The chemical problem at this site on signal peptidase I from Cyanophyceae was to cover a cluster of aromatic side chains while satisfying the polar groups and exposed loop backbone around them. The binder was an antibody Fv. Every structure and binding outcome here came from computation, not experiment.

Target: MLNKTRIFGGAVSGLFGLFWVNTSLAITCDRTNFESRYLVSGSMLPTLQIDDRVIIDKLIYRSTKPKRGDIILFNPTPALEQQNFKDPFIHRVIGLPGERIQVKKGKVFINRKPLTENYLSEPPKYNWGPIKIPANSYAVLGDNRNNSYDSHYWGFLPRNLIIGKAISIWFPPERKRSLINSPLPNCPLF

Starting Fv: VH: EVQLVESGGGLVQPGGSLRLSCAASGFTIINSLIHWVRQAPGKGLEWVAKIKAKYGTTYYADSVKGRFTISADTSKNTAYLQMNSLRAEDTAVYYCSRDLLINGIFVMAYWGQGTLVTVSS VL: DIQMTQSPSSLSASVGDRVTITCRASQDISYKLAWYQQKPGKAPKLLIYSASTLQSGVPSRFSGSRSGTDFTLTISSLQPEDFATYYCQQAFQLYPATFGQGTKVEIK

Backbone model:
Amino acid sequence: MLNKTRIFGGAVSGLFGLFWVNTSLAITCDRTNFESRYLVSGSMLPTLQIDDRVIIDKLIYRSTKPKRGDIILFNPTPALEQQNFKDPFIHRVIGLPGERIQVKKGKVFINRKPLTENYLSEPPKYNWGPIKIPANSYAVLGDNRNNSYDSHYWGFLPRNLIIGKAISIWFPPERKRSLINSPLPNCPLF
Amino acid sequence: EVQLVESGGGLVQPGGSLRLSCAASGFTIINSLIHWVRQAPGKGLEWVAKIKAKYGTTYYADSVKGRFTISADTSKNTAYLQMNSLRAEDTAVYYCSRDLLINGIFVMAYWGQGTLVTVSS
Amino acid sequence: DIQMTQSPSSLSASVGDRVTITCRASQDISYKLAWYQQKPGKAPKLLIYSASTLQSGVPSRFSGSRSGTDFTLTISSLQPEDFATYYCQQAFQLYPATFGQGTKVEIK
């Protein structure tokens, strides 16, 4: 039996402080907005390891757009399905719609400016582009740059194939941590 | 039938340059991953470079990086290897090959006959 | 980088012999290994992919197997046309494409 979601409106602490109480939106954890996924690939090393279990927020992109640096779960493109890839992928958003992306001399360039990427253990050893990212599409790369089957091989990811944002590693316990800068949703089973 | 035909090999002095060609037929090079692999006399296979022409993606072995350039002309259905600042250790038969994607794995299923490059004074 | 170590570097055998060639990966590469045959003066030819799957047109006397990071190519009954050098290649990493150093099979 699910807990009731309370219907509420926004309010602010009263000006007099002592007489007013802000009513904040009470947010309950709706588990249908989240899922747990088990990693079988090393494409996101060192950030995600094989056998990590990650929590995917499926709600965030209903009201916001994917941002550079987000780690996202997504369905294979039609071309990838023709190559018999049936399971979702997990990679980092590196290029946004309309941007020029290029990889050269161990660095990613976005609109001709080098991108600082502190999550990499090894720079990319390949060259890619320059190429313009189509409208409503993203360039996604694995953090294990030289061992990732990602956009530099198969091209760009349409927005509609994005399932959600990876927000935490919850298992194994010694690897439990947040993947985002904001507070995690308060969902006890996570 | 898939075919790959290498050409442009020959004798060149150290420090010289040479351009190899890999003419493809039976498939379109724009949608393919093309490799160059070399074999020095009496030695094993050494991967050199690869290109995915559709996205301009290239990767080089450390031994040739900065000296060799892989490219493709999709209108001629041909890949190239521009070899500059050649050294004696670049002496080899150069093969081009096309990957076949099988069960999520790239495998070099198609090979050309090779073209000999000799770097000698 | 993943290193592929083949053994032996060469061998001699008689027609009809069972021949085995091994290839060890420096780390777990799952089933992602291919075997190639190269006859003198010829380009390499794909024999086996995914560790154990024969390429179309390859005789059934060839087989491949895996035990952990050890991979084996077997020729159950050696034929005169099997005189060649055999290479393994890891297909686990996209970069670089690493070959073993080769095993030369000579027929007595």

Numbering runs sequentially along each chain. Binder residues carry VH or VL, and unprefixed residues are the target's. Each mutant was built on the baseline, the best design so far.

## Mutant 1

VH F106->L and VL Y95->R replaced two rings. VH F106 had rested against Y149, while VL Y95 had contacted Y126, N146, H152 and Y153, hydrogen-bonding to H152. Predicted binding showed a large loss against the baseline. No reliable bound structure emerged, so neither mutation could be singled out.

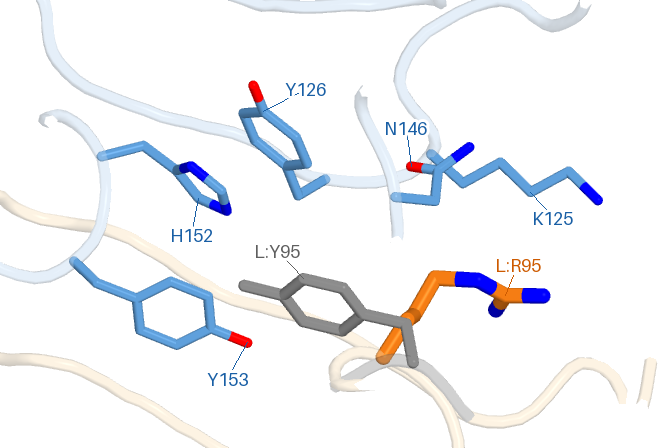
VL Y95->R near target Y126, H152 and Y153, with the old side chain gray, the new one orange and the target blue. Throughout, dashed lines are the polar contacts of just the one model drawn; the description keeps to bonds found in a majority of the models.

## Mutant 2

VH Y55->R came with VL L94->H. VH Y55 had lain against Y153, W154 and G155, hydrogen-bonding to the W154 backbone and, through its own backbone, to W128. VL L94 had contacted N147, S148, Y149 and Y153. Modelled affinity fell sharply. The pose was uncertain, but both mutations put more polar groups beside aromatic surfaces.

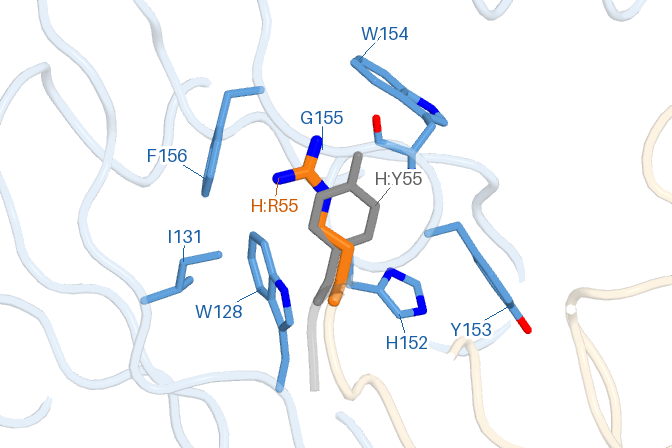
VH Y55->R, laid onto the earlier pose, near target W128, Y153 and W154.

## Mutant 3

VH Y55->I exchanged the ring beside W154 for a branched chain, and VL Q93->L altered a residue that grazed N147. The target was predicted to find this a much looser partner. No dependable complex was obtained; perhaps hydrophobicity alone was insufficient at VH 55.

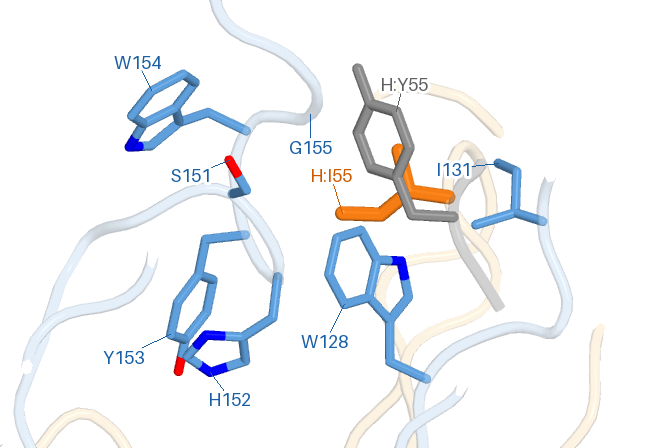
VH Y55->I near target W128, Y153 and W154.

## Mutant 4

VH Y55->R and VL Y95->I replaced tyrosines that both touched Y153. In computed binding, the advantage went heavily to the baseline. The binding mode was unresolved, though losing two broad contacts together plausibly contributed.

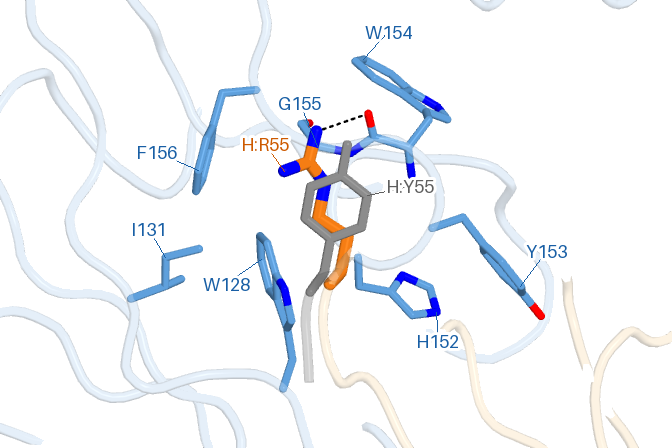
VH Y55->R near target Y153, W154 and G155.

## Mutant 5

VH Y55->F and VL Y95->F removed the hydroxyls from the same two tyrosines. Predicted binding was at parity with the baseline. VH F55 kept its packing but lost the hydrogen bond to W154. VL F95 now contacted K125, Y126 and N146, while VH Y59 took over a hydrogen bond to H152. The hydroxyls seemed dispensable, perhaps partly because this neighbor compensated.

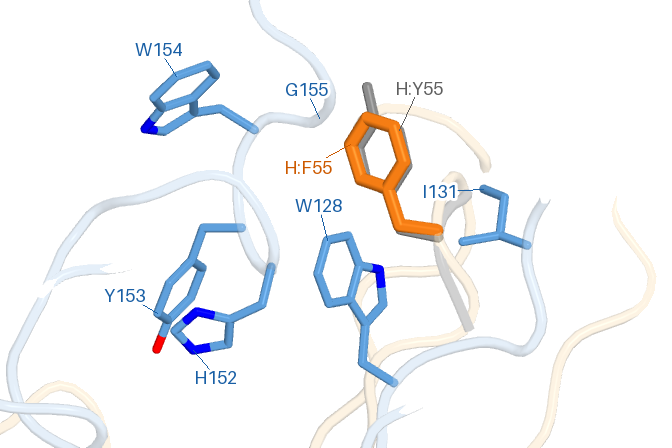
VH Y55->F near target W128, Y153 and W154.

## Mutant 6

VH L33->F and VL L94->F enlarged two leucines that touched Y153. Computed affinity dropped steeply. Without a trustworthy pose, crowding around Y153 was only a possible explanation.

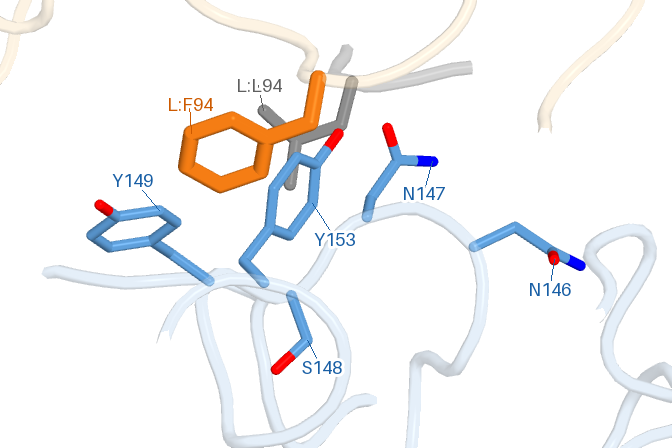
VL L94->F near target N147, Y149 and Y153.

## Mutant 7

This mutant combined VH K50->L, VH T58->S, VH L101->F and VL Y95->F. The original residues had, respectively, hydrogen-bonded to Y153, paired backbones with N127, contacted Q83 and F85, and hydrogen-bonded to H152. A far looser partner was predicted, with no credible placement. Since mutant 5 tolerated VL F95, suspicion fell on the VH mutations, including the loss of the lysine's hydrogen-bond donor.

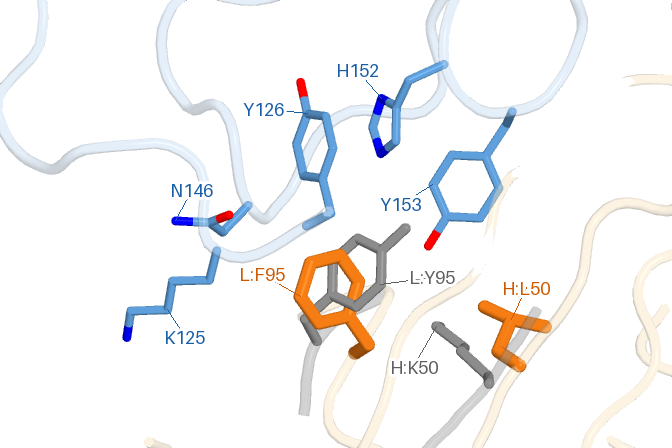
VL Y95->F and VH K50->L near target Y126, H152 and Y153.

## Mutant 8

VH Y55->Q and VL Y95->R put flexible polar chains in place of the rings beside W154 and H152. The modelled comparison strongly favored the baseline. The complex was poorly defined, but hydrogen-bonding capacity apparently could not replace both rings.

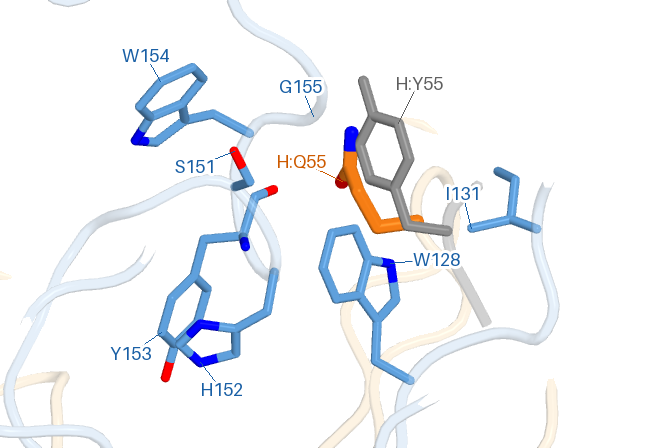
VH Y55->Q near target W128, Y153 and W154.

## Mutant 9

VH Y59->E changed a residue lying against K125 and Y126, and VL Q93->M changed one at the edge of N147. Predicted binding roughly matched the baseline, which stayed in place. VH E59 kept both neighbors, while VL M93 reached Y149 and Y153. VL Y95 traded Y126 for N147, so gains and losses may have cancelled.

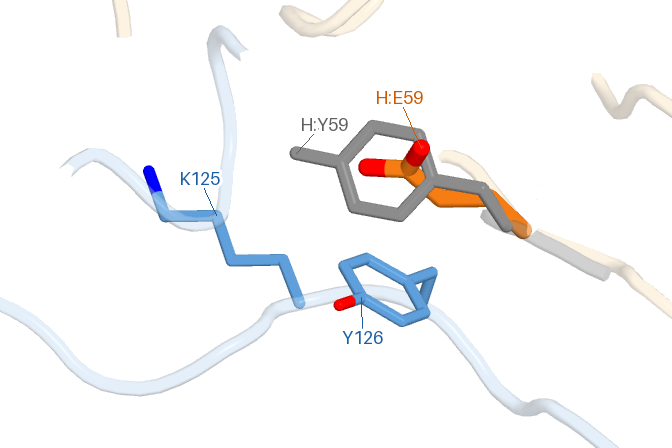
VH Y59->E near target K125 and Y126.

## Mutant 10

VH L33->Y enlarged a contact with Y153, and VH T57->V removed a hydroxyl that hydrogen-bonded to the H152 backbone. Expected affinity fell a long way. No convincing pose remained; crowding or an unsatisfied backbone group could have been responsible.

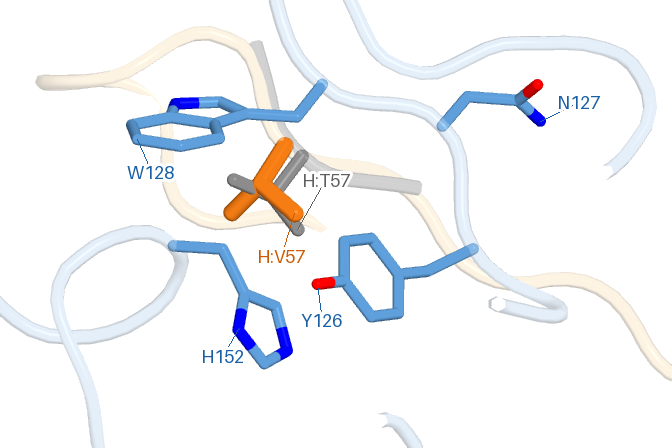
VH T57->V near target N127, W128 and H152.

## Mutant 11

VH L101->I reshaped the contact with Q83 and F85, while VL Y95->Q replaced the ring beside Y126 and H152. The prediction was a tighter partner, and this became the baseline. VH I101 added Y149 to its contacts, VL Q95 hydrogen-bonded to Y153, and VH N103 gained a hydrogen bond to N84. Either mutation might have helped, but VL 95 evidently did not require a ring.

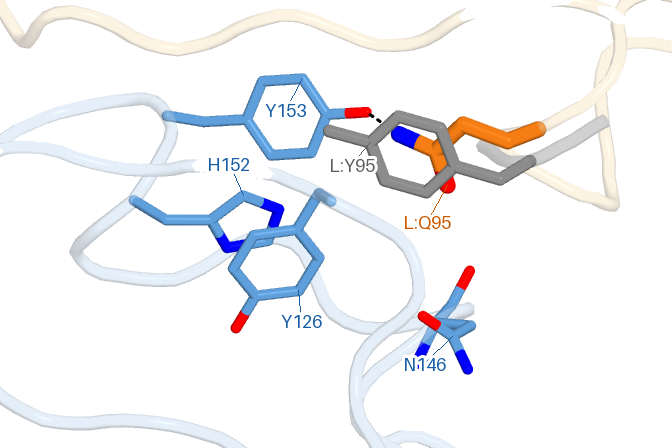
VL Y95->Q near target Y126, H152 and Y153.

## Mutant 12

VH Y55->R and VH F106->R placed positive charges where rings had met W154 and Y149. The baseline held a wide advantage in predicted binding. The mutant could not be placed reliably, and arginine probably substituted poorly for at least one ring.

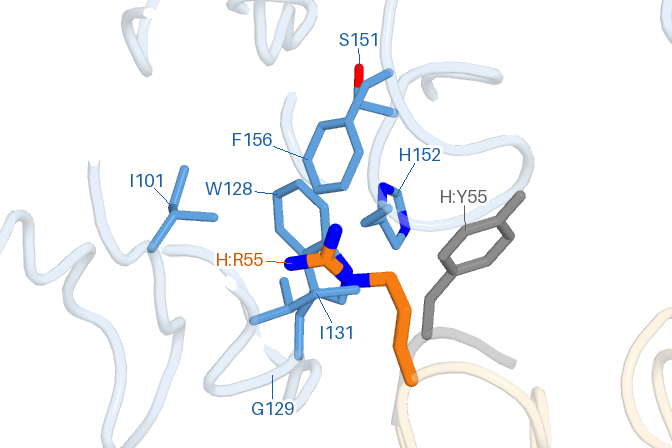
VH Y55->R, laid onto the earlier pose, near target W128, I131 and F156.

## Mutant 13

VH G56->R added a side chain where glycine had skimmed N127, W128 and G129. VL S30->R changed a residue without lasting target contact. Computed binding showed a gain, and both were carried forward. VH R56 paired backbones with G129 and hydrogen-bonded to the P130 backbone, whereas VL R30 only brushed I50. That suggested a larger role for VH R56, though neither was tested alone.

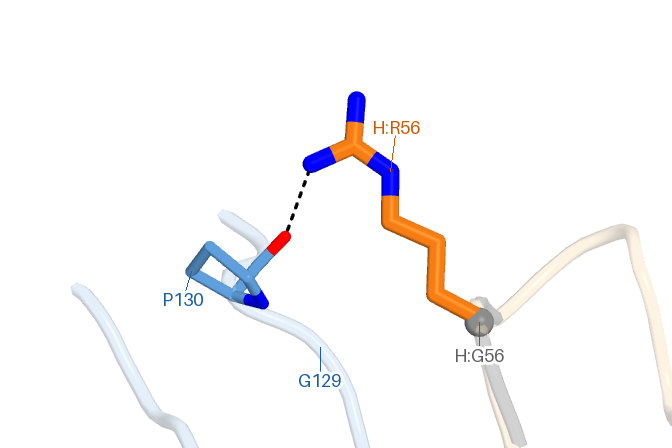
VH G56->R near target G129 and P130.

## Mutant 14

VH N103->G removed a side chain now only marginally touching N84, and VH I105->L altered one with no persistent contact. Predicted affinity held steady, and the baseline was retained. Neither new residue engaged the target, which probably explained the indifference.

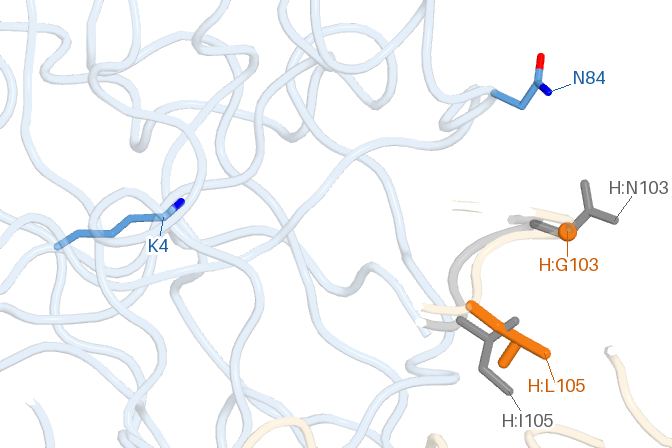
VH N103->G and VH I105->L with target K4 and N84.

## Mutant 15

VH Y55->W enlarged the ring beside W154. It came with VH I102->P and VH I105->L, at positions lacking steady contacts, and VL F92->Y, on the fringe of N147. The target was expected to find this a tighter partner, and all four entered the baseline.

VH W55 kept the backbone hydrogen bonds to W128 and G129 and spread across I131, W154, G155 and F156. VH P102 met Q83, VH L105 met F85 and Y149, and VH F106 gained Y153; VL Y92 stayed peripheral. Broader nonpolar coverage was the likely benefit. VH L105 had made no steady contact in mutant 14, so proline may have repositioned the loop.

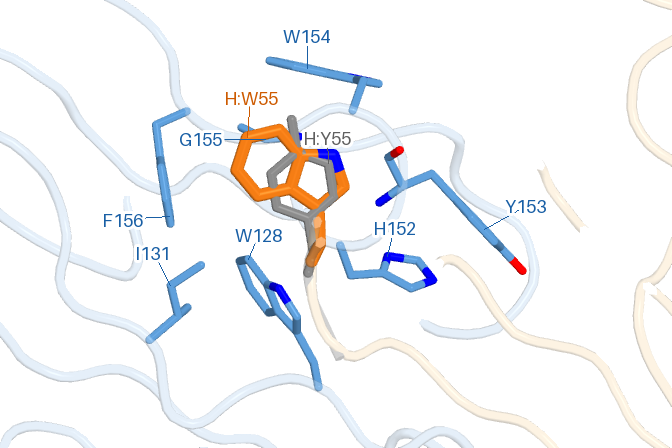
VH Y55->W near target I131, W154 and F156.

## Mutant 16

VH W55->L, VH T58->I, VH P102->S and VH L105->T altered the contacts with W154 and its neighbors, N127, Q83, and F85 with Y149, respectively. Modelled binding favored the baseline by a large margin. VH L55 no longer reached I131 or F156, VH I58 lost a side-chain hydrogen bond to N127, and VH S102 and VH T105 disengaged. The backbone hydrogen bonds survived but apparently could not offset these combined losses.

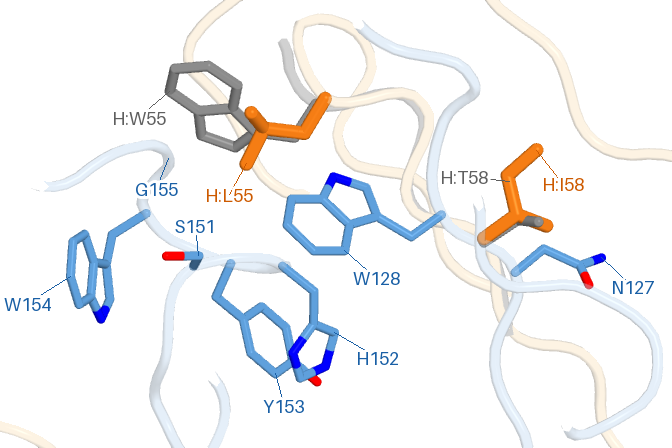
VH W55->L and VH T58->I near target N127, W128 and W154.

## Mutant 17

VH L100->E and VL Q95->R introduced charges at positions without steady target contact in this baseline. Predicted binding showed a loss. VH E100 stayed out of contact, while VL R95 lay against the similarly charged K125. Repulsion was a plausible cause, consistent with mutants 1 and 8, although VL R95 was never tested alone.

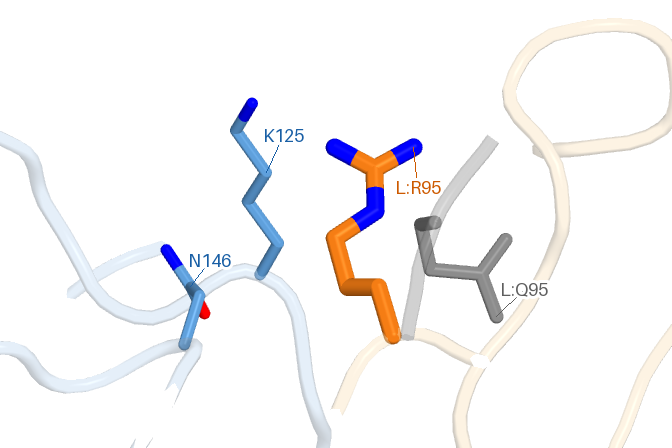
VL Q95->R near target K125 and N146.

## What the target favored

Mutant 15 was the best design, with a confidently modelled interface and predicted binding far better than the start. It carried VH Y55->W, VH G56->R, VH L101->I, VH I102->P, VH I105->L, VL S30->R, VL F92->Y and VL Y95->Q.

Final Fv: VH: EVQLVESGGGLVQPGGSLRLSCAASGFTIINSLIHWVRQAPGKGLEWVAKIKAKWRTTYYADSVKGRFTISADTSKNTAYLQMNSLRAEDTAVYYCSRDLIPNGLFVMAYWGQGTLVTVSS VL: DIQMTQSPSSLSASVGDRVTITCRASQDIRYKLAWYQQKPGKAPKLLIYSASTLQSGVPSRFSGSRSGTDFTLTISSLQPEDFATYYCQQAYQLQPATFGQGTKVEIK

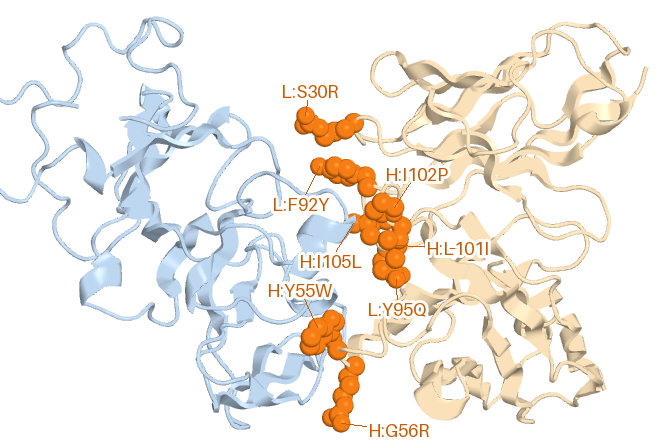
The final complex, with the target pale blue, the binder pale orange and side chains that differ from the start as orange spheres.

Because mutations always came in groups, each preference was an inference. The predictions favored an aromatic residue at VH 55, with tryptophan covering I131, W154 and F156 in the best design. Beside it, they favored backbone pairing with the N127 to G129 loop, supported by hydrogen bonds from VH R56, VH T57 and VH T58. Around Y153, they favored leucines at VH 33 and VL 94 and the donor VH K50. Nonpolar VH P102, VH L105 and VH F106 covered Q83, F85 and Y149, while VL 95 accepted a neutral glutamine.

The changes to avoid, on these predictions, were a nonaromatic residue at VH 55, bulkier rings at VH 33, stripping the polar groups from VH 50, 57 or 58, and a positive charge at VL 95 beside K125.